The target is the nucleoside diphosphate kinase regulator from Hypericibacter.

Target sequence: MGPIESPKPLPRIRIEKRDYEQLDLLVGSAAKHQNGEVLDYLVGELIRAEIVEDGGLPVSVVGMGSRVRFRDEGSGAVRIVTLVFPAEKSRHPDGVSILTPVGAALIGLSEGQSIAYRGADARTRRITVTRVWPRG

Starting minibinder: MSRRERRERRERLLRIIEIAAPTMIKRMPQEVKEMREANGNGTLTPEQIEYLAEMARKYAEYLIPKLERLLQ

Backbone model:
Amino acid sequence: MGPIESPKPLPRIRIEKRDYEQLDLLVGSAAKHQNGEVLDYLVGELIRAEIVEDGGLPVSVVGMGSRVRFRDEGSGAVRIVTLVFPAEKSRHPDGVSILTPVGAALIGLSEGQSIAYRGADARTRRITVTRVWPRG
Amino acid sequence: MSRRERRERRERLLRIIEIAAPTMIKRMPQEVKEMREANGNGTLTPEQIEYLAEMARKYAEYLIPKLERLLQ
Repeated sequence: MGPIESPKPLPRIRIEKRDYEQLDLLVGSAAKHQNGEVLDYLVGELIRAEIVEDGGLPVSVVGMGSRVRFRDEGSGAVRIVTLVFPAEKSRHPDGVSILTPVGAALIGLSEGQSIAYRGADARTRRITVTRVWPRG
Repeated sequence: MSRRERRERRERLLRIIEIAAPTMIKRMPQEVKEMREANGNGTLTPEQIEYLAEMARKYAEYLIPKLERLLQ
């Protein structure tokens, strides 16, 4: 086993109170039909998040409905998505559901922050948020 | 609220708790291991200890209100 590299700390994330309340309800509803790694991950993020009052989330922080540009640090690929609840996905051609690995990883990140997450293919990926647009 | 709706709300809270309670058991030991390895042998710095205390508090702050609602 080689030397242990210093791990990057998980970024502190912020979630607006109304999003937090809706996501908490979503977890409970989604768990009725399935248990899964994404729900486990999302709950961990909800627990560690700083909850900010409604209207207090900076525009540079990813919230539900935000349009987000991010870079996959392994491949260099850049994506622009809109972070949505599952029921809204059909209304957004570029929508990514919060109940996907990348969706759950994005919530609460600020521009410039990076996070590692486990993709659907079980590979660890690292992404960096490079820009956030306010929701519509 | 009907008796059916109250039961469904309680079941939803229980499902959330079932997901949340093991999350600390999964995450915190790995975080401690990584912190010790980053220090080269296994002691934690005061800042690392404060972080772990903050996370333990956040887990409690998430779970306690849900448990209290189940008593209602």

All structures and binding changes described here are computed predictions, not laboratory measurements.

The starting design is the first reference. Its Arg15 hydrogen-bonds to the backbone of target Gly28 and packs against target Ala31 and Lys32. What follows from changing arginine 15 to tyrosine?

Result: Predicted binding is weaker. Tyrosine keeps the packing but loses the hydrogen bond, and binder Arg12 and Ala38 each lose a contact. Any of these losses may contribute.

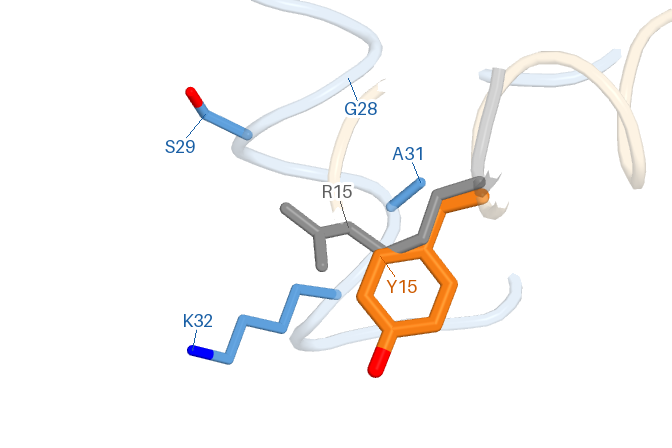
Arginine 15 to tyrosine near target Gly28, Ala31 and Lys32, with the old side chain gray, the new one orange and target residues blue. Each close-up shows one of several predicted models, with close polar atoms joined by dashes; the text follows the consensus of the predictions, so the two can differ.

Binder Arg27 hydrogen-bonds to the backbone of target Tyr41, packs on Gly44 and forms a salt bridge with Glu45, though it lies near the like-charged Arg48. How does changing arginine 27 to threonine affect the design?

Result: It is predicted to bind much more weakly. Thr27 makes no steady contact, and binder Lys58 loses its packing too. Threonine probably lacks the reach and charge this site favors.

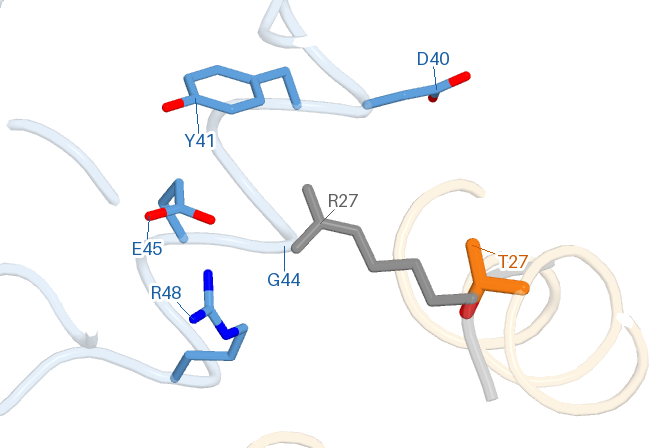
Arginine 27 to threonine near target Tyr41, Gly44, Glu45 and Arg48.

Binder Tyr62 packs against target Tyr20, Asp24 and Ile47 and hydrogen-bonds to Asp24. What happens on changing tyrosine 62 to isoleucine?

Result: The design is a far poorer predicted binder, with no reliable placement on the target. Losing both the broad ring and its hydroxyl is a plausible cause.

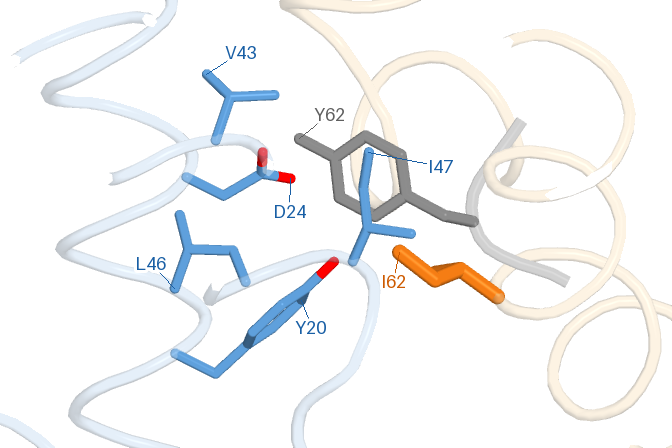
Tyrosine 62 to isoleucine near target Tyr20, Asp24 and Ile47.

Binder Ile19 rests against target Leu39 and Val43. What is the effect of changing isoleucine 19 to alanine?

Result: This design is predicted to bind more tightly and becomes the reference. Ala19 only grazes the target, and binder Arg15 loses its packing on target Ala31 and Lys32. However, binder Pro22 now meets target Asp40, and binder Thr23 meets target Ile47. The smaller side chain may let the first helix settle closer.

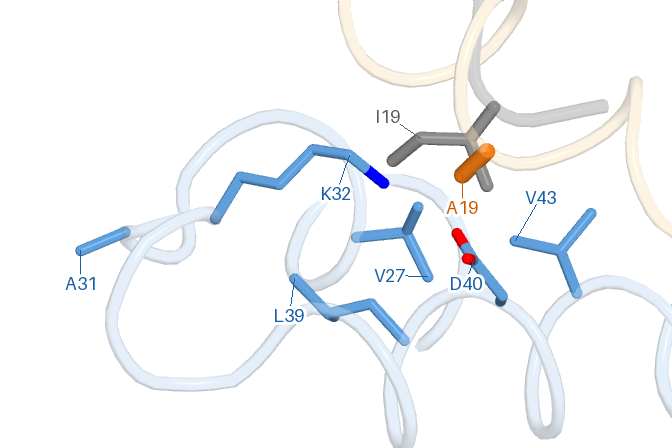
Isoleucine 19 to alanine near target Val27, Leu39, Asp40 and Val43.

Binder Arg27 and Lys66 form salt bridges with target Glu45 and Asp24 respectively, while binder Tyr51 brushes target Leu10. What comes of changing arginine 27 to tyrosine, tyrosine 51 to isoleucine and lysine 66 to glutamate?

Result: Predicted binding is much weaker, and the binder's position is uncertain. Both bridges lose their positive partner, and Glu66 could repel target Asp24, but the replacements cannot be judged separately.

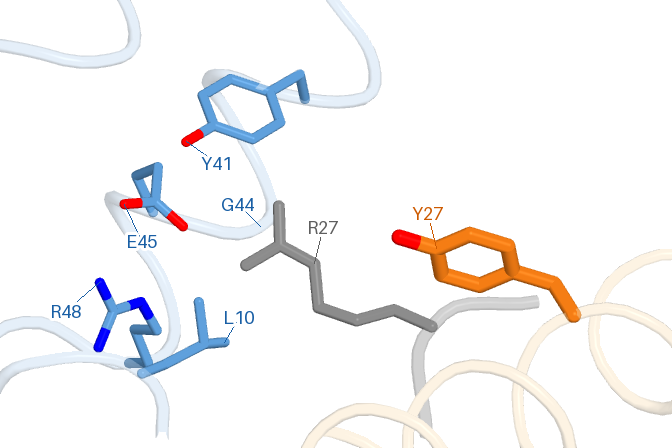
Arginine 27 to tyrosine, laid onto the reference pose, near target Tyr41, Glu45 and Arg48.

In the reference, binder Tyr62 touches target Tyr20, Asp24, Val43 and Ile47, with a hydrogen bond to Asp24. What does changing tyrosine 62 to phenylalanine do?

Result: The design is predicted to bind far more weakly. The ring still packs on target Val43 and Ile47, but the contacts with Tyr20 and Asp24 vanish. The hydroxyl seems important in this setting.

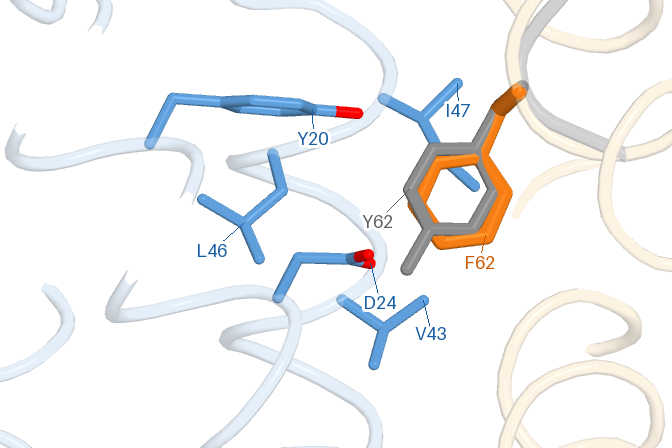
Tyrosine 62 to phenylalanine near target Tyr20, Asp24, Val43 and Ile47.

Binder Arg15 hydrogen-bonds to target Gly28, binder Tyr51 lies at the edge of target Leu10, and binder Tyr62 bonds to target Asp24. How does the design fare on changing arginine 15 to isoleucine, tyrosine 51 to phenylalanine and tyrosine 62 to tryptophan?

Result: It is a much poorer predicted binder, without a dependable pose. Tryptophan may fit the tyrosine's site badly, although the other replacements could share the blame.

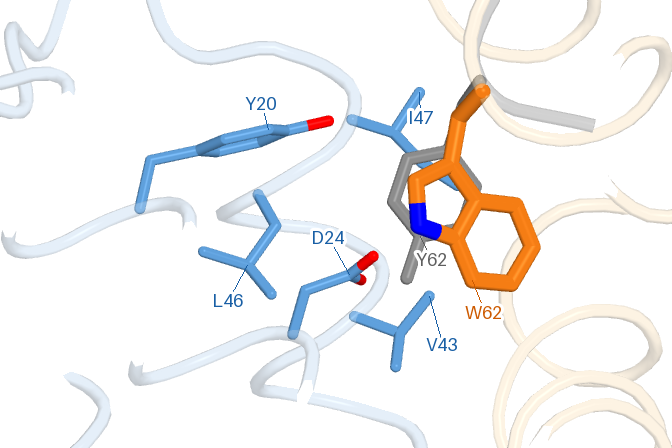
Tyrosine 62 to tryptophan, laid onto the reference pose, near target Tyr20, Asp24 and Ile47.

Binder Glu31 grazes target Leu10, while binder Tyr59 and Tyr62 both pack on target Ile47. What about changing glutamate 31 to arginine, tyrosine 59 to leucine and tyrosine 62 to arginine?

Result: Predicted binding is far weaker, and no convincing complex emerges. Stripping two rings from the hydrophobic Ile47 is one possible reason, though no replacement is isolated.

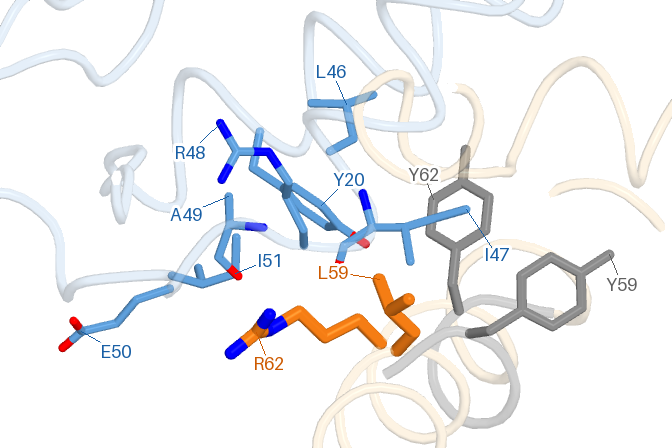
Tyrosine 62 to arginine and tyrosine 59 to leucine, laid onto the reference pose, near target Tyr20, Ile47 and Arg48.

Binder Ala20 lightly touches target Val43 and Ile47, binder Arg27 pairs with target Glu45, and binder Met55 leans on target Arg48. What results from changing alanine 20 to methionine, arginine 27 to methionine and methionine 55 to tyrosine?

Result: The design is predicted to bind much more weakly and cannot be placed with confidence. Methionine is long but cannot form arginine's salt bridge, and the added bulk at 20 and 55 may also interfere.

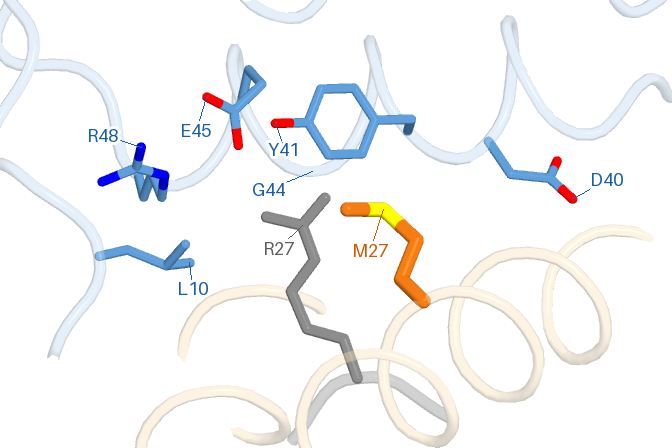
Arginine 27 to methionine near target Tyr41, Gly44, Glu45 and Arg48.

Binder Arg15 contacts target Gly28, binder Ala20 skims target Val43 and Ile47, and binder Tyr62 bonds to target Asp24. What happens on changing arginine 15 to tyrosine, alanine 20 to leucine and tyrosine 62 to glutamate?

Result: This is a far poorer predicted binder, with an unreliable pose. Glu62 would put negative charge near target Asp24, a likely liability, though its share of the loss is unknown.

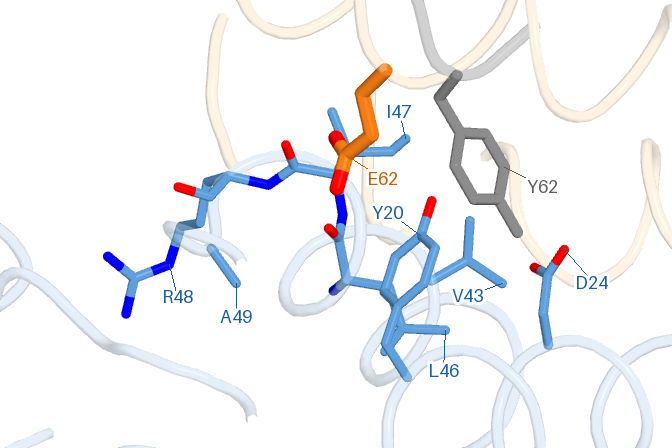
Tyrosine 62 to glutamate, laid onto the reference pose, near target Tyr20, Asp24 and Ile47.

Binder Thr23 packs against target Ile47. What is the effect of changing threonine 23 to tyrosine?

Result: Predicted binding is much weaker, even though Tyr23 touches target Gly44 as well as Ile47. The contacts do not explain this, but a large ring may hold the helices apart.

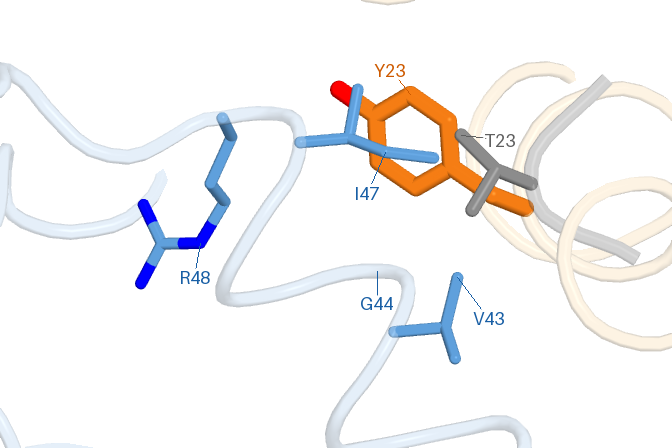
Threonine 23 to tyrosine near target Val43, Gly44 and Ile47.

Binder Arg27 and Lys66 pair with target Glu45 and Asp24, and binder Tyr51 just reaches target Leu10. What follows from changing arginine 27 to alanine, tyrosine 51 to isoleucine and lysine 66 to asparagine?

Result: The design is predicted to bind far more weakly, with no trustworthy pose. Position 66 is neutral here, so simply removing the two salt bridges may be enough, although Ile51 could contribute.

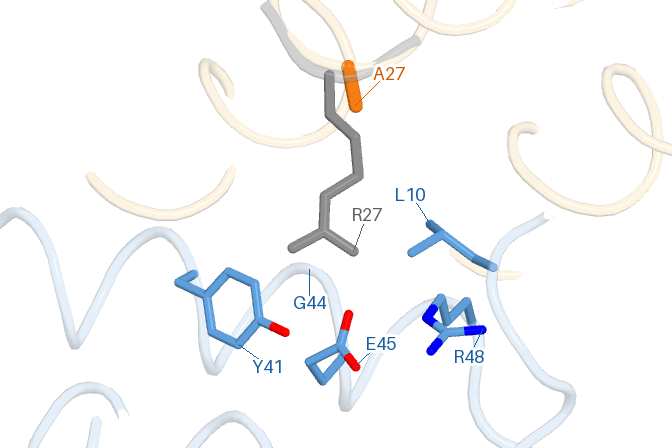
Arginine 27 to alanine, laid onto the reference pose, near target Tyr41, Glu45 and Arg48.

Binder Glu31 makes only glancing contact with target Leu10. What does changing glutamate 31 to methionine do?

Result: Predicted binding is much weaker. Met31 has no steady target contact, and so small a change at the interface leaves the outcome unexplained.

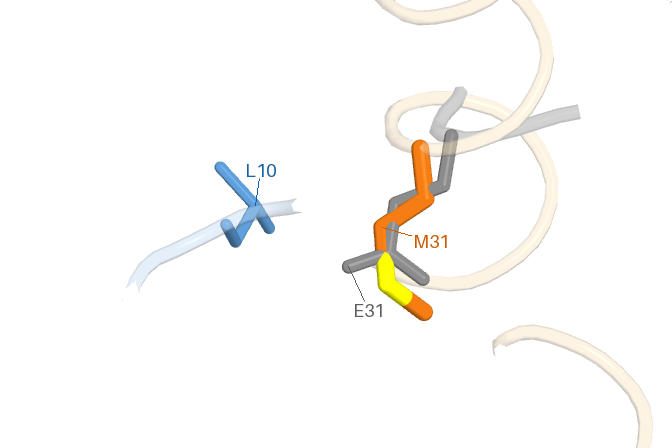
Glutamate 31 to methionine near target Leu10.

Binder Ile16 packs on target Val27 and Gly28, binder Pro22 on target Asp40, and binder Tyr62 on target Tyr20, Asp24, Val43 and Ile47. What comes of changing isoleucine 16 to leucine, proline 22 to arginine and tyrosine 62 to phenylalanine?

Result: The design is predicted to bind much more tightly and becomes the reference. Leu16 keeps the same contacts, Arg22 adds a salt bridge with target Asp40, and Phe62 retains only target Val43 and Ile47. Binder Thr23 trades its packing on Ile47 for a hydrogen bond to the Asp40 backbone.

Phe62 alone was strongly unfavorable, so one or both companion replacements apparently compensate. The new bridge is a plausible cause, and removing a proline may also steady the helix, but neither effect is isolated.

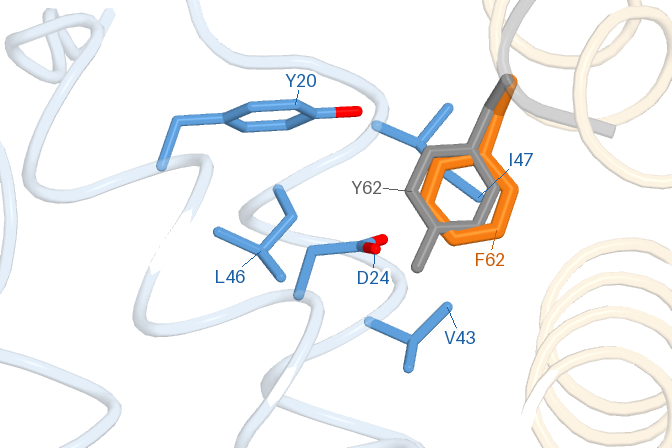
Tyrosine 62 to phenylalanine near target Tyr20, Asp24, Val43 and Ile47.

In this reference, binder Glu31, Ala38 and Tyr51 have no steady target contacts. How does it respond to changing glutamate 31 to tyrosine, alanine 38 to serine and tyrosine 51 to tryptophan?

Result: Predicted binding is about the same, and the reference stays. Tyr31 reaches target Leu10, Trp51 meets target Ile4 and Pro7, and Ser38 makes no lasting contact. Packing against this possibly flexible end of the target seems to add little.

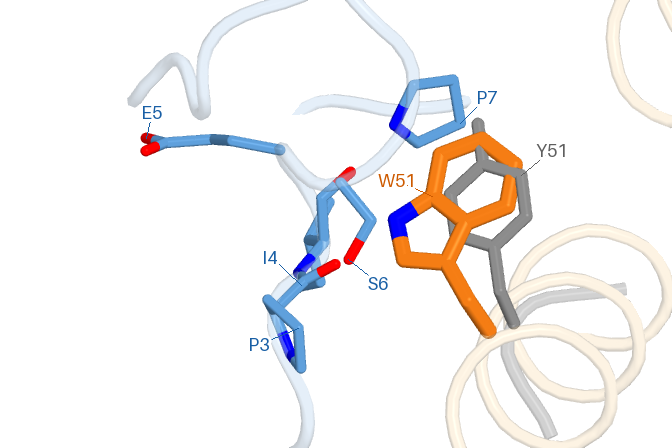
Tyrosine 51 to tryptophan near target Pro3, Ile4 and Pro7.

Binder Arg15 now contributes only its hydrogen bond to the backbone of target Gly28. What about changing arginine 15 to phenylalanine?

Result: Predicted binding is essentially unchanged, so Arg15 is kept. Phe15 packs on target Ala31 and Leu39, perhaps offsetting the lost bond. The earlier tyrosine, in a different background, gained no new partner.

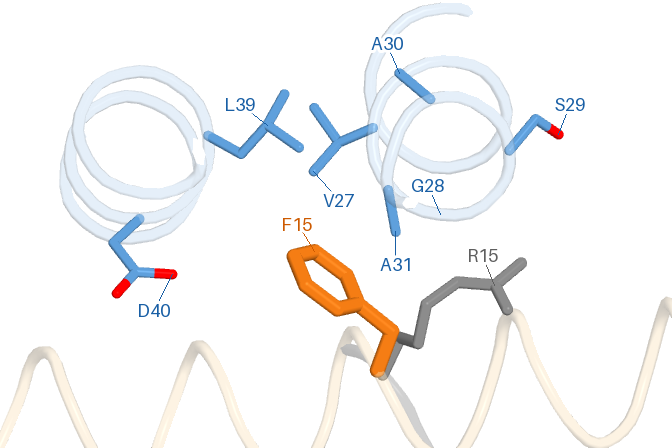
Arginine 15 to phenylalanine near target Gly28, Ala31 and Leu39.

Binder Leu16 packs on target Val27 and Gly28, binder Ala19 on target Val43, and binder Met55 on target Arg48. What happens on changing leucine 16 to glycine, alanine 19 to isoleucine and methionine 55 to isoleucine?

Result: The design is a poorer predicted binder, and its pose shifts. Ile19 touches target Leu39, Asp40 and Val43, but Gly16 loses steady contact and Ile55 only brushes target Arg48. Lost packing, glycine's flexibility and renewed bulk at 19 could each contribute.

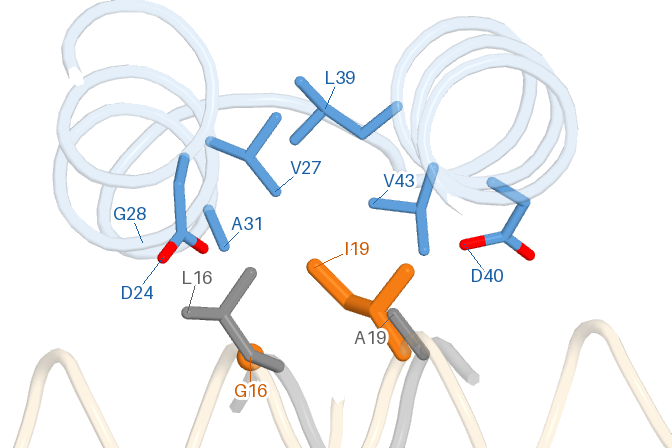
Alanine 19 to isoleucine and leucine 16 to glycine near target Val27, Gly28, Leu39 and Val43.

The best design overall carries Leu16, Ala19, Arg22 and Phe62. It is a far better predicted binder than the start, with a confidently modelled interface.

Final sequence: MSRRERRERRERLLRLIEAAARTMIKRMPQEVKEMREANGNGTLTPEQIEYLAEMARKYAEFLIPKLERLLQ

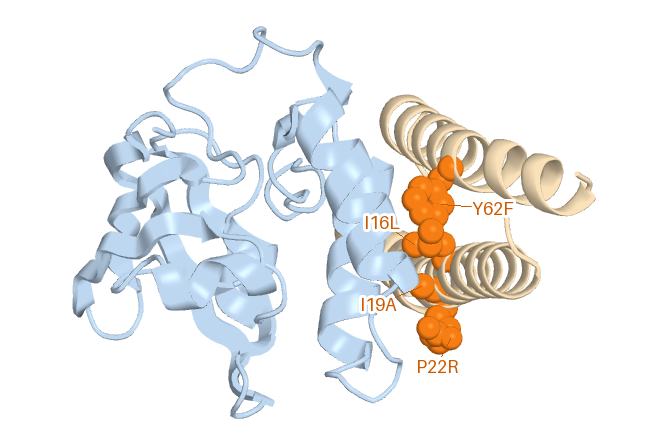
The final complex, with the target pale blue, the binder pale orange and side chains that differ from the start as orange spheres.

For this target, the predictions favor a hydrophobic center flanked by long, positive side chains. Binder Leu16 covers target Val27 and Gly28, a small Ala19 meets target Val43, and binder Tyr59 and Phe62 pack on target Ile47. Around them, binder Arg22, Arg27 and Lys66 pair with target Asp40, Glu45 and Asp24, respectively. Arg27 has the clearest support, since every design replacing it is a much poorer predicted binder.

Position 62 favors tyrosine or phenylalanine, the latter only alongside Leu16 and Arg22, while position 15 accepts arginine or phenylalanine in the final setting. The predictions argue against bulk at binder positions 19 and 23, against methionine at 31 and, less directly, against larger residues at 20 or negative charge facing target Asp24. Extra packing on the target's N-terminal stretch brings no predicted gain.